# Reading the interface between a minibinder and an anti-sigma factor antagonist

The binder covers a largely helical surface of its target, an anti-sigma factor antagonist. Leucine, isoleucine and smaller residues such as glycine and threonine occupy the middle of this patch, and charged side chains, mostly lysine and arginine, lie around it. The binder, a 73-residue miniprotein, meets this surface with its second and third helices.

Target sequence: MNLKIDIQKDGQAYRIKLAGEIDAYTAPKLKEKFMEITEHTEPEIIVDLTDVSYMDSTGLGVFIALLKANKKNNGSLKFVGVSERIKRLFDITGLTDILNVNSQVEGGVK

Starting binder sequence: GLSKRELMEIAIALIREALENGDGAPSLIFANYARYMIESEDEPEEDNELIFEFFEENKPVIAEMLRKAEENQ

This is the structural model for those sequences.
């Protein structure tokens, strides 16, 4: 299983585009990359899931750990490009509001 | 009170019971545990490992919840 992780610093924000599959095989590397970014002061993180073809519960764990670390460093975290299937995974676990997840930029940041 | 690991183990058991009996809101238990761990500030590295373990242990339950949601469409 492959996951491509593309990190771009855009002004004060980190844009992280993910492509491929987020599962038990790929999640450890993703977690490692996320934790490196959260070591910066007040990171503004946008995670783009547009090209994520698969995600299971291990991805949820990574995203919650990211949120916790980012909150500790007074950062912000936003998800974009969330597919219907991934949105359903957030919804059934009750994490949609906690992760501030919207399908597309519905009512999101302008 | 209970340790963070003890709370995790209880949450896992409650989620499984709620799914089997149909009496609970397993999404509420997931969300409450996640919120508790996010707001805890005193053991960040251990907290991250417990968060990861929690979602690994619940992988089969989450899969069953997805199947049930699709049946109710």
């Amino acid at each position: 299983m492959n996951l491509k992780i593309d990190i771009q610093k855009d002004g004060q924000a980190y844009r992280i585009k993910l492509a491929g599959e987020i599962d038990a095989y790929t999640a450890p590397k993703l977690k490692e990359k996320f934790m490196e970014i959260t070591e910066h002061t007040e990171p503004e993180i946008i995670v783009d899931l547009t090209d994520v073809s698969y995600m299971d519960s291990t991805g949820l764990g990574v995203f919650i750990a990211l949120l916790k670390a980012n909150k500790k460093n007074n950062g912000s975290l936003k998800f974009v490009g969330v597919s219907e299937r991934i949105k359903r995974l957030f919804d059934i676990t009750g994490l949609t509001d906690i992760l501030n997840v919207n399908s597309q930029v519905e009512g999101g940041v302008k | 009170g209970l340790s963070k690991r003890e709370l995790m183990e209880i949450a896992i058991a409650l989620i499984r019971e709620a799914l089997e009996n149909g009496d609970g809101a397993p999404s509420l238990i997931f969300a409450n545990y996640a919120r508790y761990m996010i707001e805890s500030e005193d053991e960040p590295e251990e907290d991250n490992e417990l968060i990861f373990e929690f979602f690994e242990e619940n992988k089969p339950v989450i899969a069953e919840m997805l199947r049930k949601a699709e049946e109710n469409q």

All structures and rankings here are computed estimates of the interface, and none has been checked by experiment. Each trial makes one change to the parent, meaning the best design so far, and is compared with that parent.

## Contacts with target Lys68 and Thr93

Trial 1, D47P, is predicted to be deleterious. In the parent, Asp47 of binder helix 3 forms a salt bridge with target Lys68, whereas proline keeps no lasting contact with the target. Binder Asp42 pairs with the lysine instead, and binder Phe52 gains a contact with target Ala65, but these apparently fail to compensate. Proline also lacks a backbone NH and may disturb the helix. Asp47 stays.

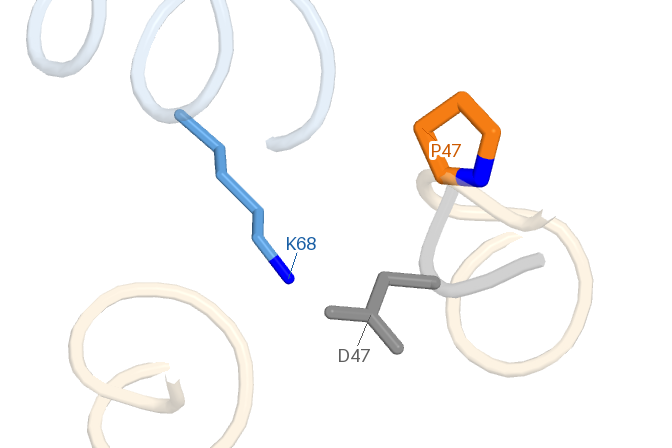
D47P beside target Lys68, with the old side chain in gray, the new one in orange and the target residue in blue. The close-ups each come from a single predicted structure, whose polar contacts are dashed; the text counts only contacts that most of the models share.

In trial 2, F30M, predicted affinity increases. This position in binder helix 2 rests against target Thr93 both before and after, so the contacts alone do not explain the gain. A flexible methionine may fit beside the threonine more easily than a rigid ring does. The Met30 variant becomes the parent.

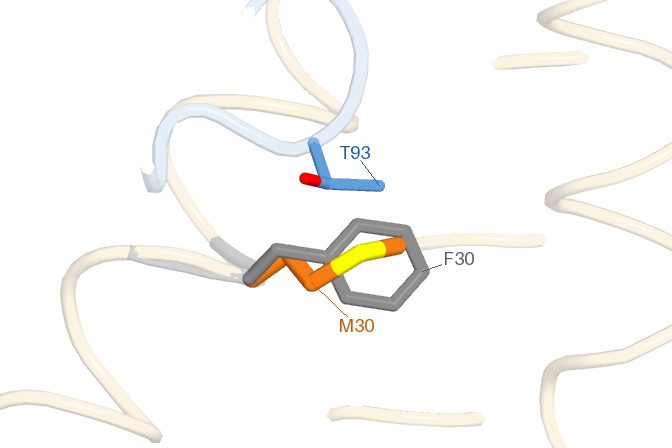
F30M next to target Thr93.

## The nonpolar patch and its border

Trial 3 makes the change F55S and ranks far worse. Phe55, in binder helix 3, lies against target Ser57, Leu60, Gly61, Ile64 and Leu95, and also makes a backbone hydrogen bond with that serine. Glycine has no side chain, so it leaves room on a helix surface for a large ring. With Ser55, the binder cannot be placed reliably on the target, probably because a small polar group leaves this nonpolar space unfilled.

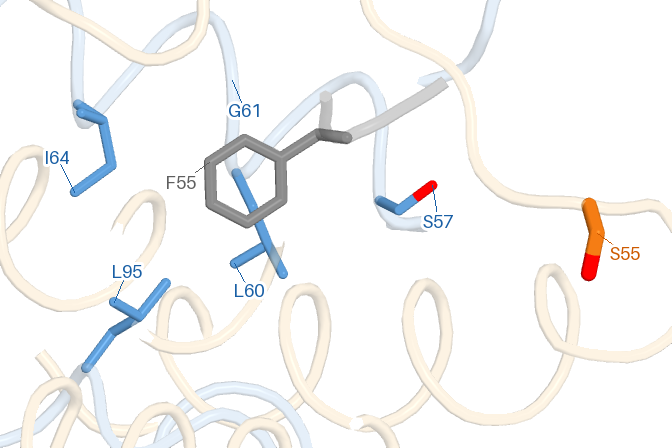
F55S, with the variant superimposed on the parent's pose, among target Ser57, Leu60, Gly61, Ile64 and Leu95.

With A31V in trial 4, predicted affinity decreases sharply. Ala31 of binder helix 2 sits against target Gly94, a loop residue. Valine only grazes target Leu95, the binder shifts, and binder Phe52 loses its contact with target Lys31. Alanine facing glycine lets two backbones approach closely, and the extra methyl groups of valine probably prevent that approach. Ala31 is retained.

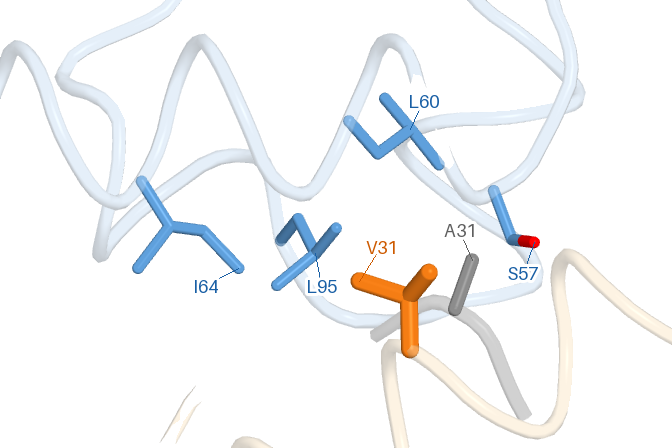
A31V, with the parent superimposed on the new pose, near target Ser57, Leu60, Ile64 and Leu95.

Trial 5, A69Q, is predicted to be neutral. Ala69, late in binder helix 3, hardly reaches target Arg88 and Ile92, while the longer glutamine lies against both. Elsewhere, binder Phe52 trades target Lys31 and Gly61 for target Ala27. The added reach brings no net advantage, and the parent keeps alanine.

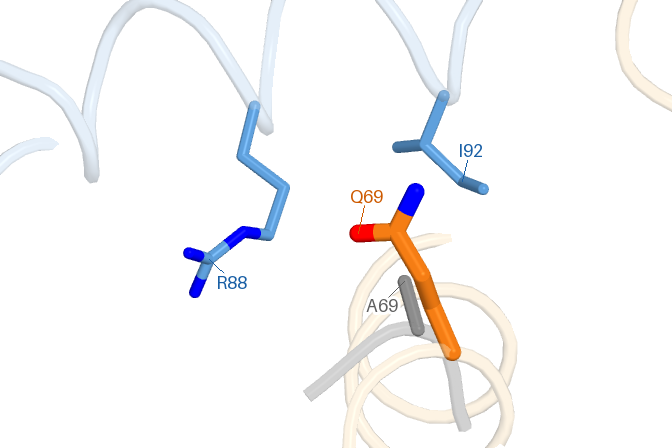
A69Q with target Arg88 and Ile92.

The F55H variant of trial 6 is predicted to bind far worse. The snug fit of binder Phe55 against target Leu60, Gly61, Ile64 and Leu95 again gives way to a complex with no dependable arrangement. Histidine is aromatic, but it is smaller and more polar than phenylalanine, and its nitrogens are costly to bury without partners. Taken with the serine result, this suggests that the site needs both bulk and nonpolar character.

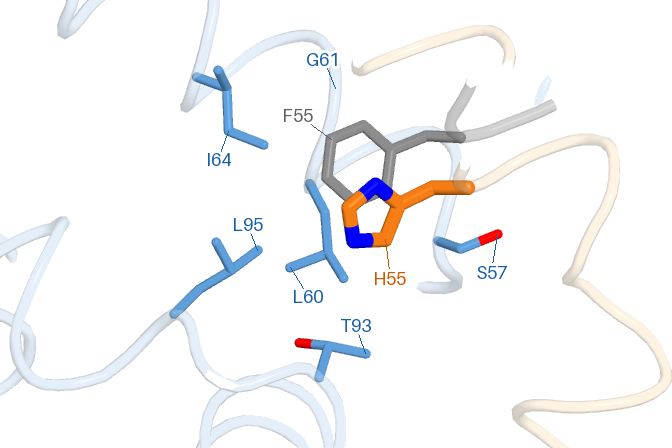
F55H among target Ser57, Leu60, Gly61, Ile64, Thr93 and Leu95.

Trial 7 introduces I38Q, which is predicted to be strongly deleterious. Ile38, near the end of binder helix 2, contacts target Ile64, Leu67 and Lys68. With glutamine there, the position of the binder becomes uncertain. A likely reason is that a flexible side chain ending in an amide covers these aliphatic groups poorly. The parent is unchanged.

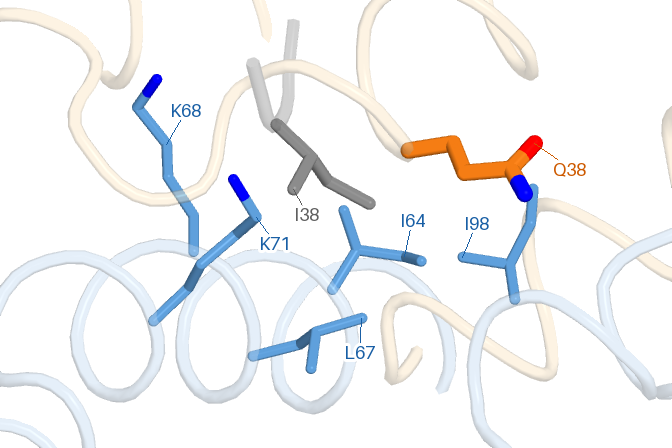
I38Q, with the variant overlaid on the parent's pose, near target Ile64, Leu67, Lys68, Lys71 and Ile98.

## The polar rim

S40E, in trial 8, ranks about level with the parent. Ser40 lies in the binder loop after helix 2 and makes a backbone hydrogen bond to target Lys68. Glutamate keeps that bond and adds no salt bridge, despite its complementary charge. A contact made through the main chain plausibly depends little on the side chain. Serine stays.

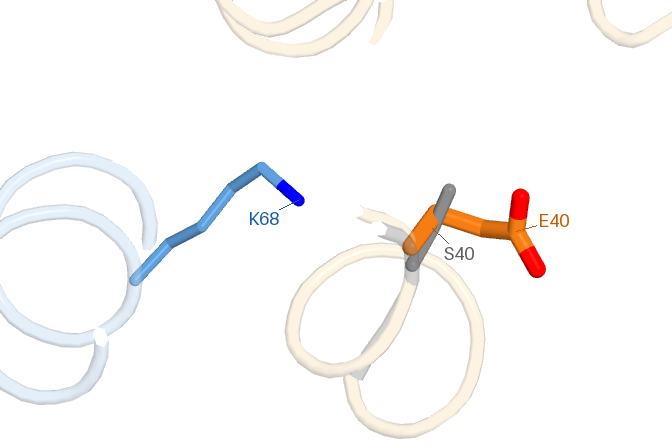
S40E beside target Lys68.

In trial 9, K59I leaves predicted affinity essentially unchanged. Lys59 of binder helix 3 forms a salt bridge with target Asp56, and isoleucine gives this up to lean on target Thr58. The new contact may offset the loss, or the ion pair may be worth little, as is common where water competes for the charges. The change is not carried forward.

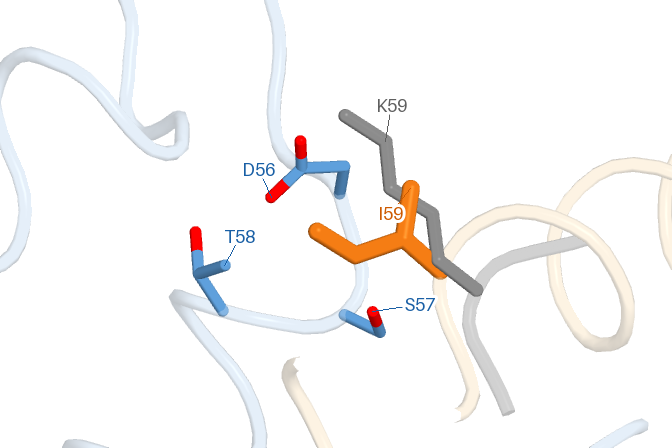
K59I near target Asp56, Ser57 and Thr58.

## Either side of target Ile64 and Ala65

Trial 10, A34I, is predicted to be beneficial. Ala34 of binder helix 2 only brushes target Ile64, Leu95 and Ile98, whereas isoleucine settles against all of them. It probably fills a gap and buries more nonpolar surface. Compare binder Ala31, one turn away: two alanines on the same helical face can have very different amounts of room. Ile34 joins Met30 in the new parent.

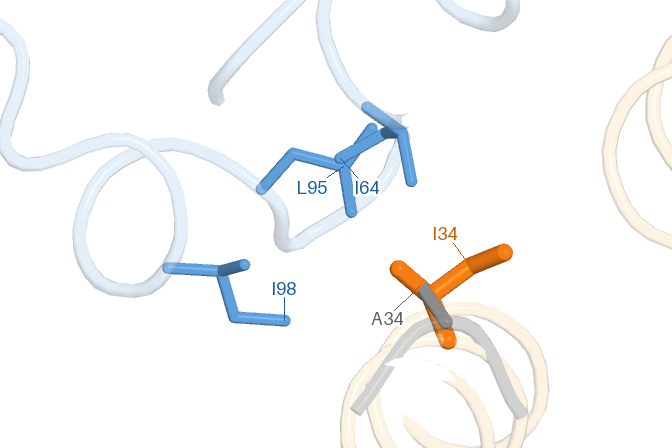
A34I with target Ile64, Leu95 and Ile98.

The change in trial 11 is F52Y, and the variant is predicted to bind better. Phe52 of binder helix 3 touches target Lys31, Gly61, Val62 and Ala65, and tyrosine keeps these contacts except the one with Val62. The hydroxyl may suit a partly exposed site near a lysine, but no new hydrogen bond appears, so the contacts leave the gain unexplained. Tyr52 is carried forward.

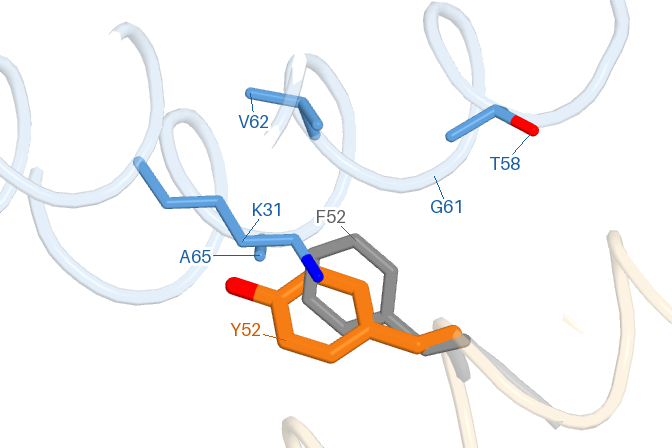
F52Y among target Lys31, Thr58, Gly61, Val62 and Ala65.

## The end of binder helix 2

Trial 12, E39D, ranks about the same as the parent. Binder Glu39 makes only marginal contact with target Lys71, while the shorter aspartate forms a salt bridge with it. This mirrors trial 9: a peripheral ion pair can come or go with little effect on the ranking. Glu39 remains.

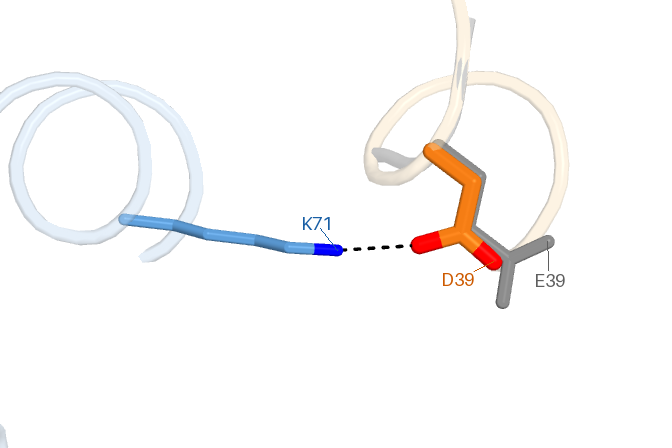
E39D beside target Lys71.

Trial 13 tries S40A, a change predicted to be neutral. In the current parent, binder Ser40 only skims target Lys68. Alanine makes the backbone hydrogen bond to it, and binder Glu39 gains a salt bridge with target Lys71. Since both glutamate and alanine rank alongside serine, this loop side chain seems to matter little. The parent stays as it is.

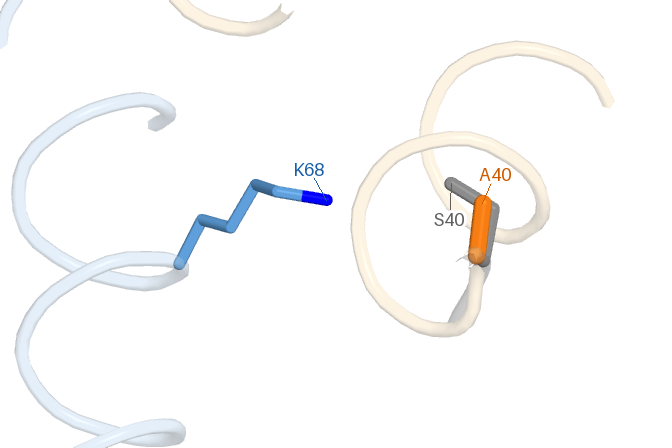
S40A next to target Lys68.

## Along binder helix 3

With I62L in trial 14, predicted affinity decreases. Binder Ile62 contacts target Ser57 and Thr93, and so does leucine, so the contact partners offer no explanation. The two side chains are isomers that branch at different carbons, and the shape of isoleucine may simply fit this spot more closely. Ile62 is kept.

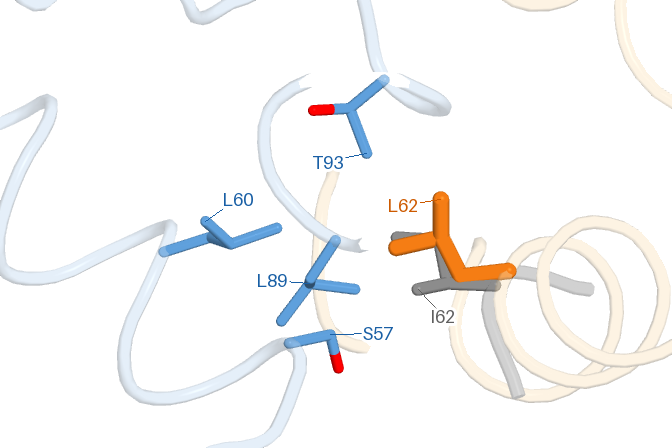
I62L among target Ser57, Leu60, Leu89 and Thr93.

Trial 15, A69D, makes no appreciable difference to predicted affinity. Binder Ala69 now rests against target Arg88, and aspartate adds a salt bridge to that arginine and a contact with target Ile92. However, binder Glu70 loses its own bridge to the same arginine, so one acid may merely replace another. Binder Leu66 also gains target Leu89, while binder Ile62 loses target Ser57. Alanine is retained.

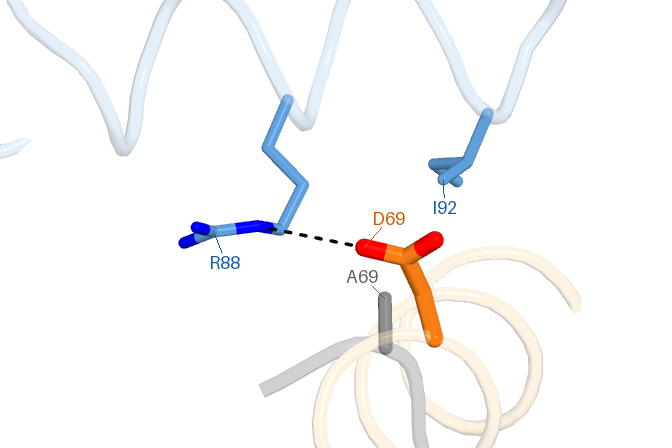
A69D with target Arg88 and Ile92.

The D47W variant of trial 16 ranks worse. Tryptophan spreads over target Ile64, Ala65 and Lys68 but cannot form the salt bridge that binder Asp47 makes with the lysine. A backbone hydrogen bond to that lysine passes from binder Met37 to Ile38, and binder Tyr52 gains target Val62. Meanwhile, binder Ser27 and Ile38 lose target Thr93 and Leu67, respectively. Both replacements tried at position 47 remove its charge, which suggests that this ion pair is useful, although the bulky ring may also unsettle its neighbors.

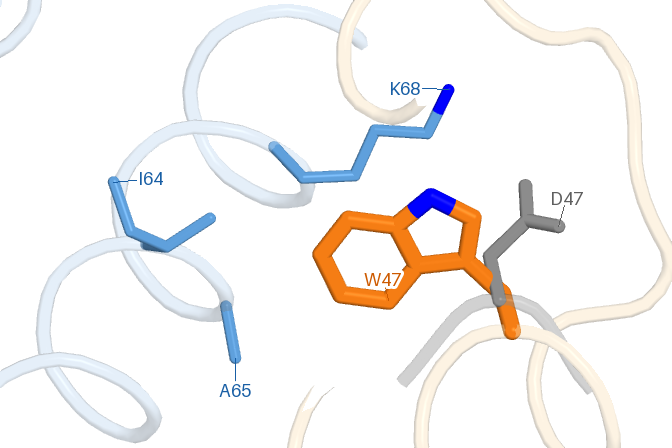
D47W near target Ile64, Ala65 and Lys68.

In trial 17, E56T is predicted to be strongly deleterious. Binder Glu56 hydrogen bonds to target Thr58, whereas threonine touches it without that bond. Binder Ile51, Tyr52 and Ile62 lose contacts with target Gly61, Ala65 and Thr93, respectively. New contacts appear toward the rim, linking binder Ile38, Pro44 and Glu49 to target Lys68, Lys72 and Lys31 in that order. The hydrogen bond may help to seat helix 3, and threonine's lower helix propensity could add to the cost. Glu56 stays.

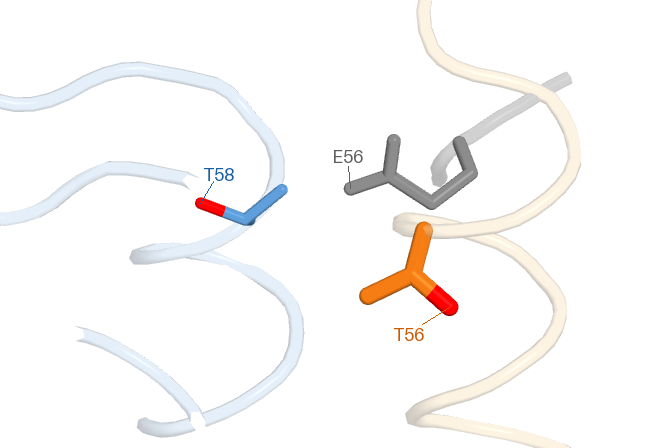
E56T beside target Thr58.

## The whole interface

The best design overall is the one from trial 11, which carries F30M, A34I and F52Y. It ranks far better than the starting design, and its interface is predicted with confidence.

Final binder sequence: GLSKRELMEIAIALIREALENGDGAPSLIMANYIRYMIESEDEPEEDNELIYEFFEENKPVIAEMLRKAEENQ

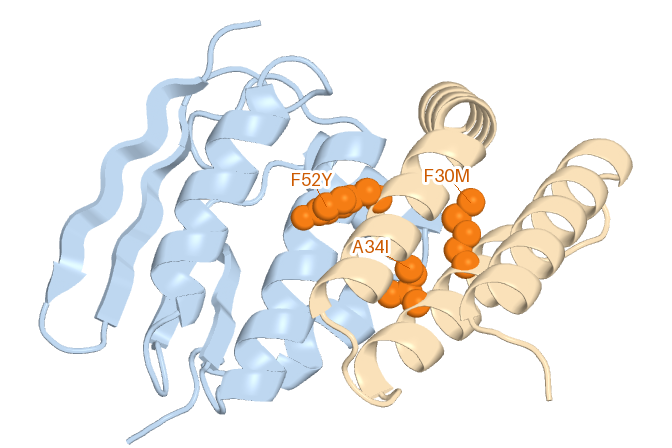
The final complex, with the target in pale blue, the binder in pale orange and the side chains changed by F30M, A34I and F52Y as orange spheres.

## What this target wants from a binder

The predictions favor a nonpolar center fitted closely to target Leu60, Gly61, Ile64, Leu67, Leu95 and Ile98. On the binder, this means a large nonpolar ring at Phe55 and branched aliphatic side chains at Ile34 and Ile38, with a small Ala31 opposite target Gly94. Around that center, the binder ranks better with methionine than phenylalanine at position 30, tyrosine than phenylalanine at 52, and isoleucine than leucine at 62.

Among polar contacts, the predictions favor keeping binder Asp47 paired with target Lys68 and binder Glu56 hydrogen bonded to target Thr58. Binder positions 39, 40, 59 and 69 tolerate the replacements tried, and new salt bridges there bring no predicted gain. The changes to avoid in the binder are polar residues at 38 or 55, added bulk at 31, and loss of the acidic side chain at 47 or 56.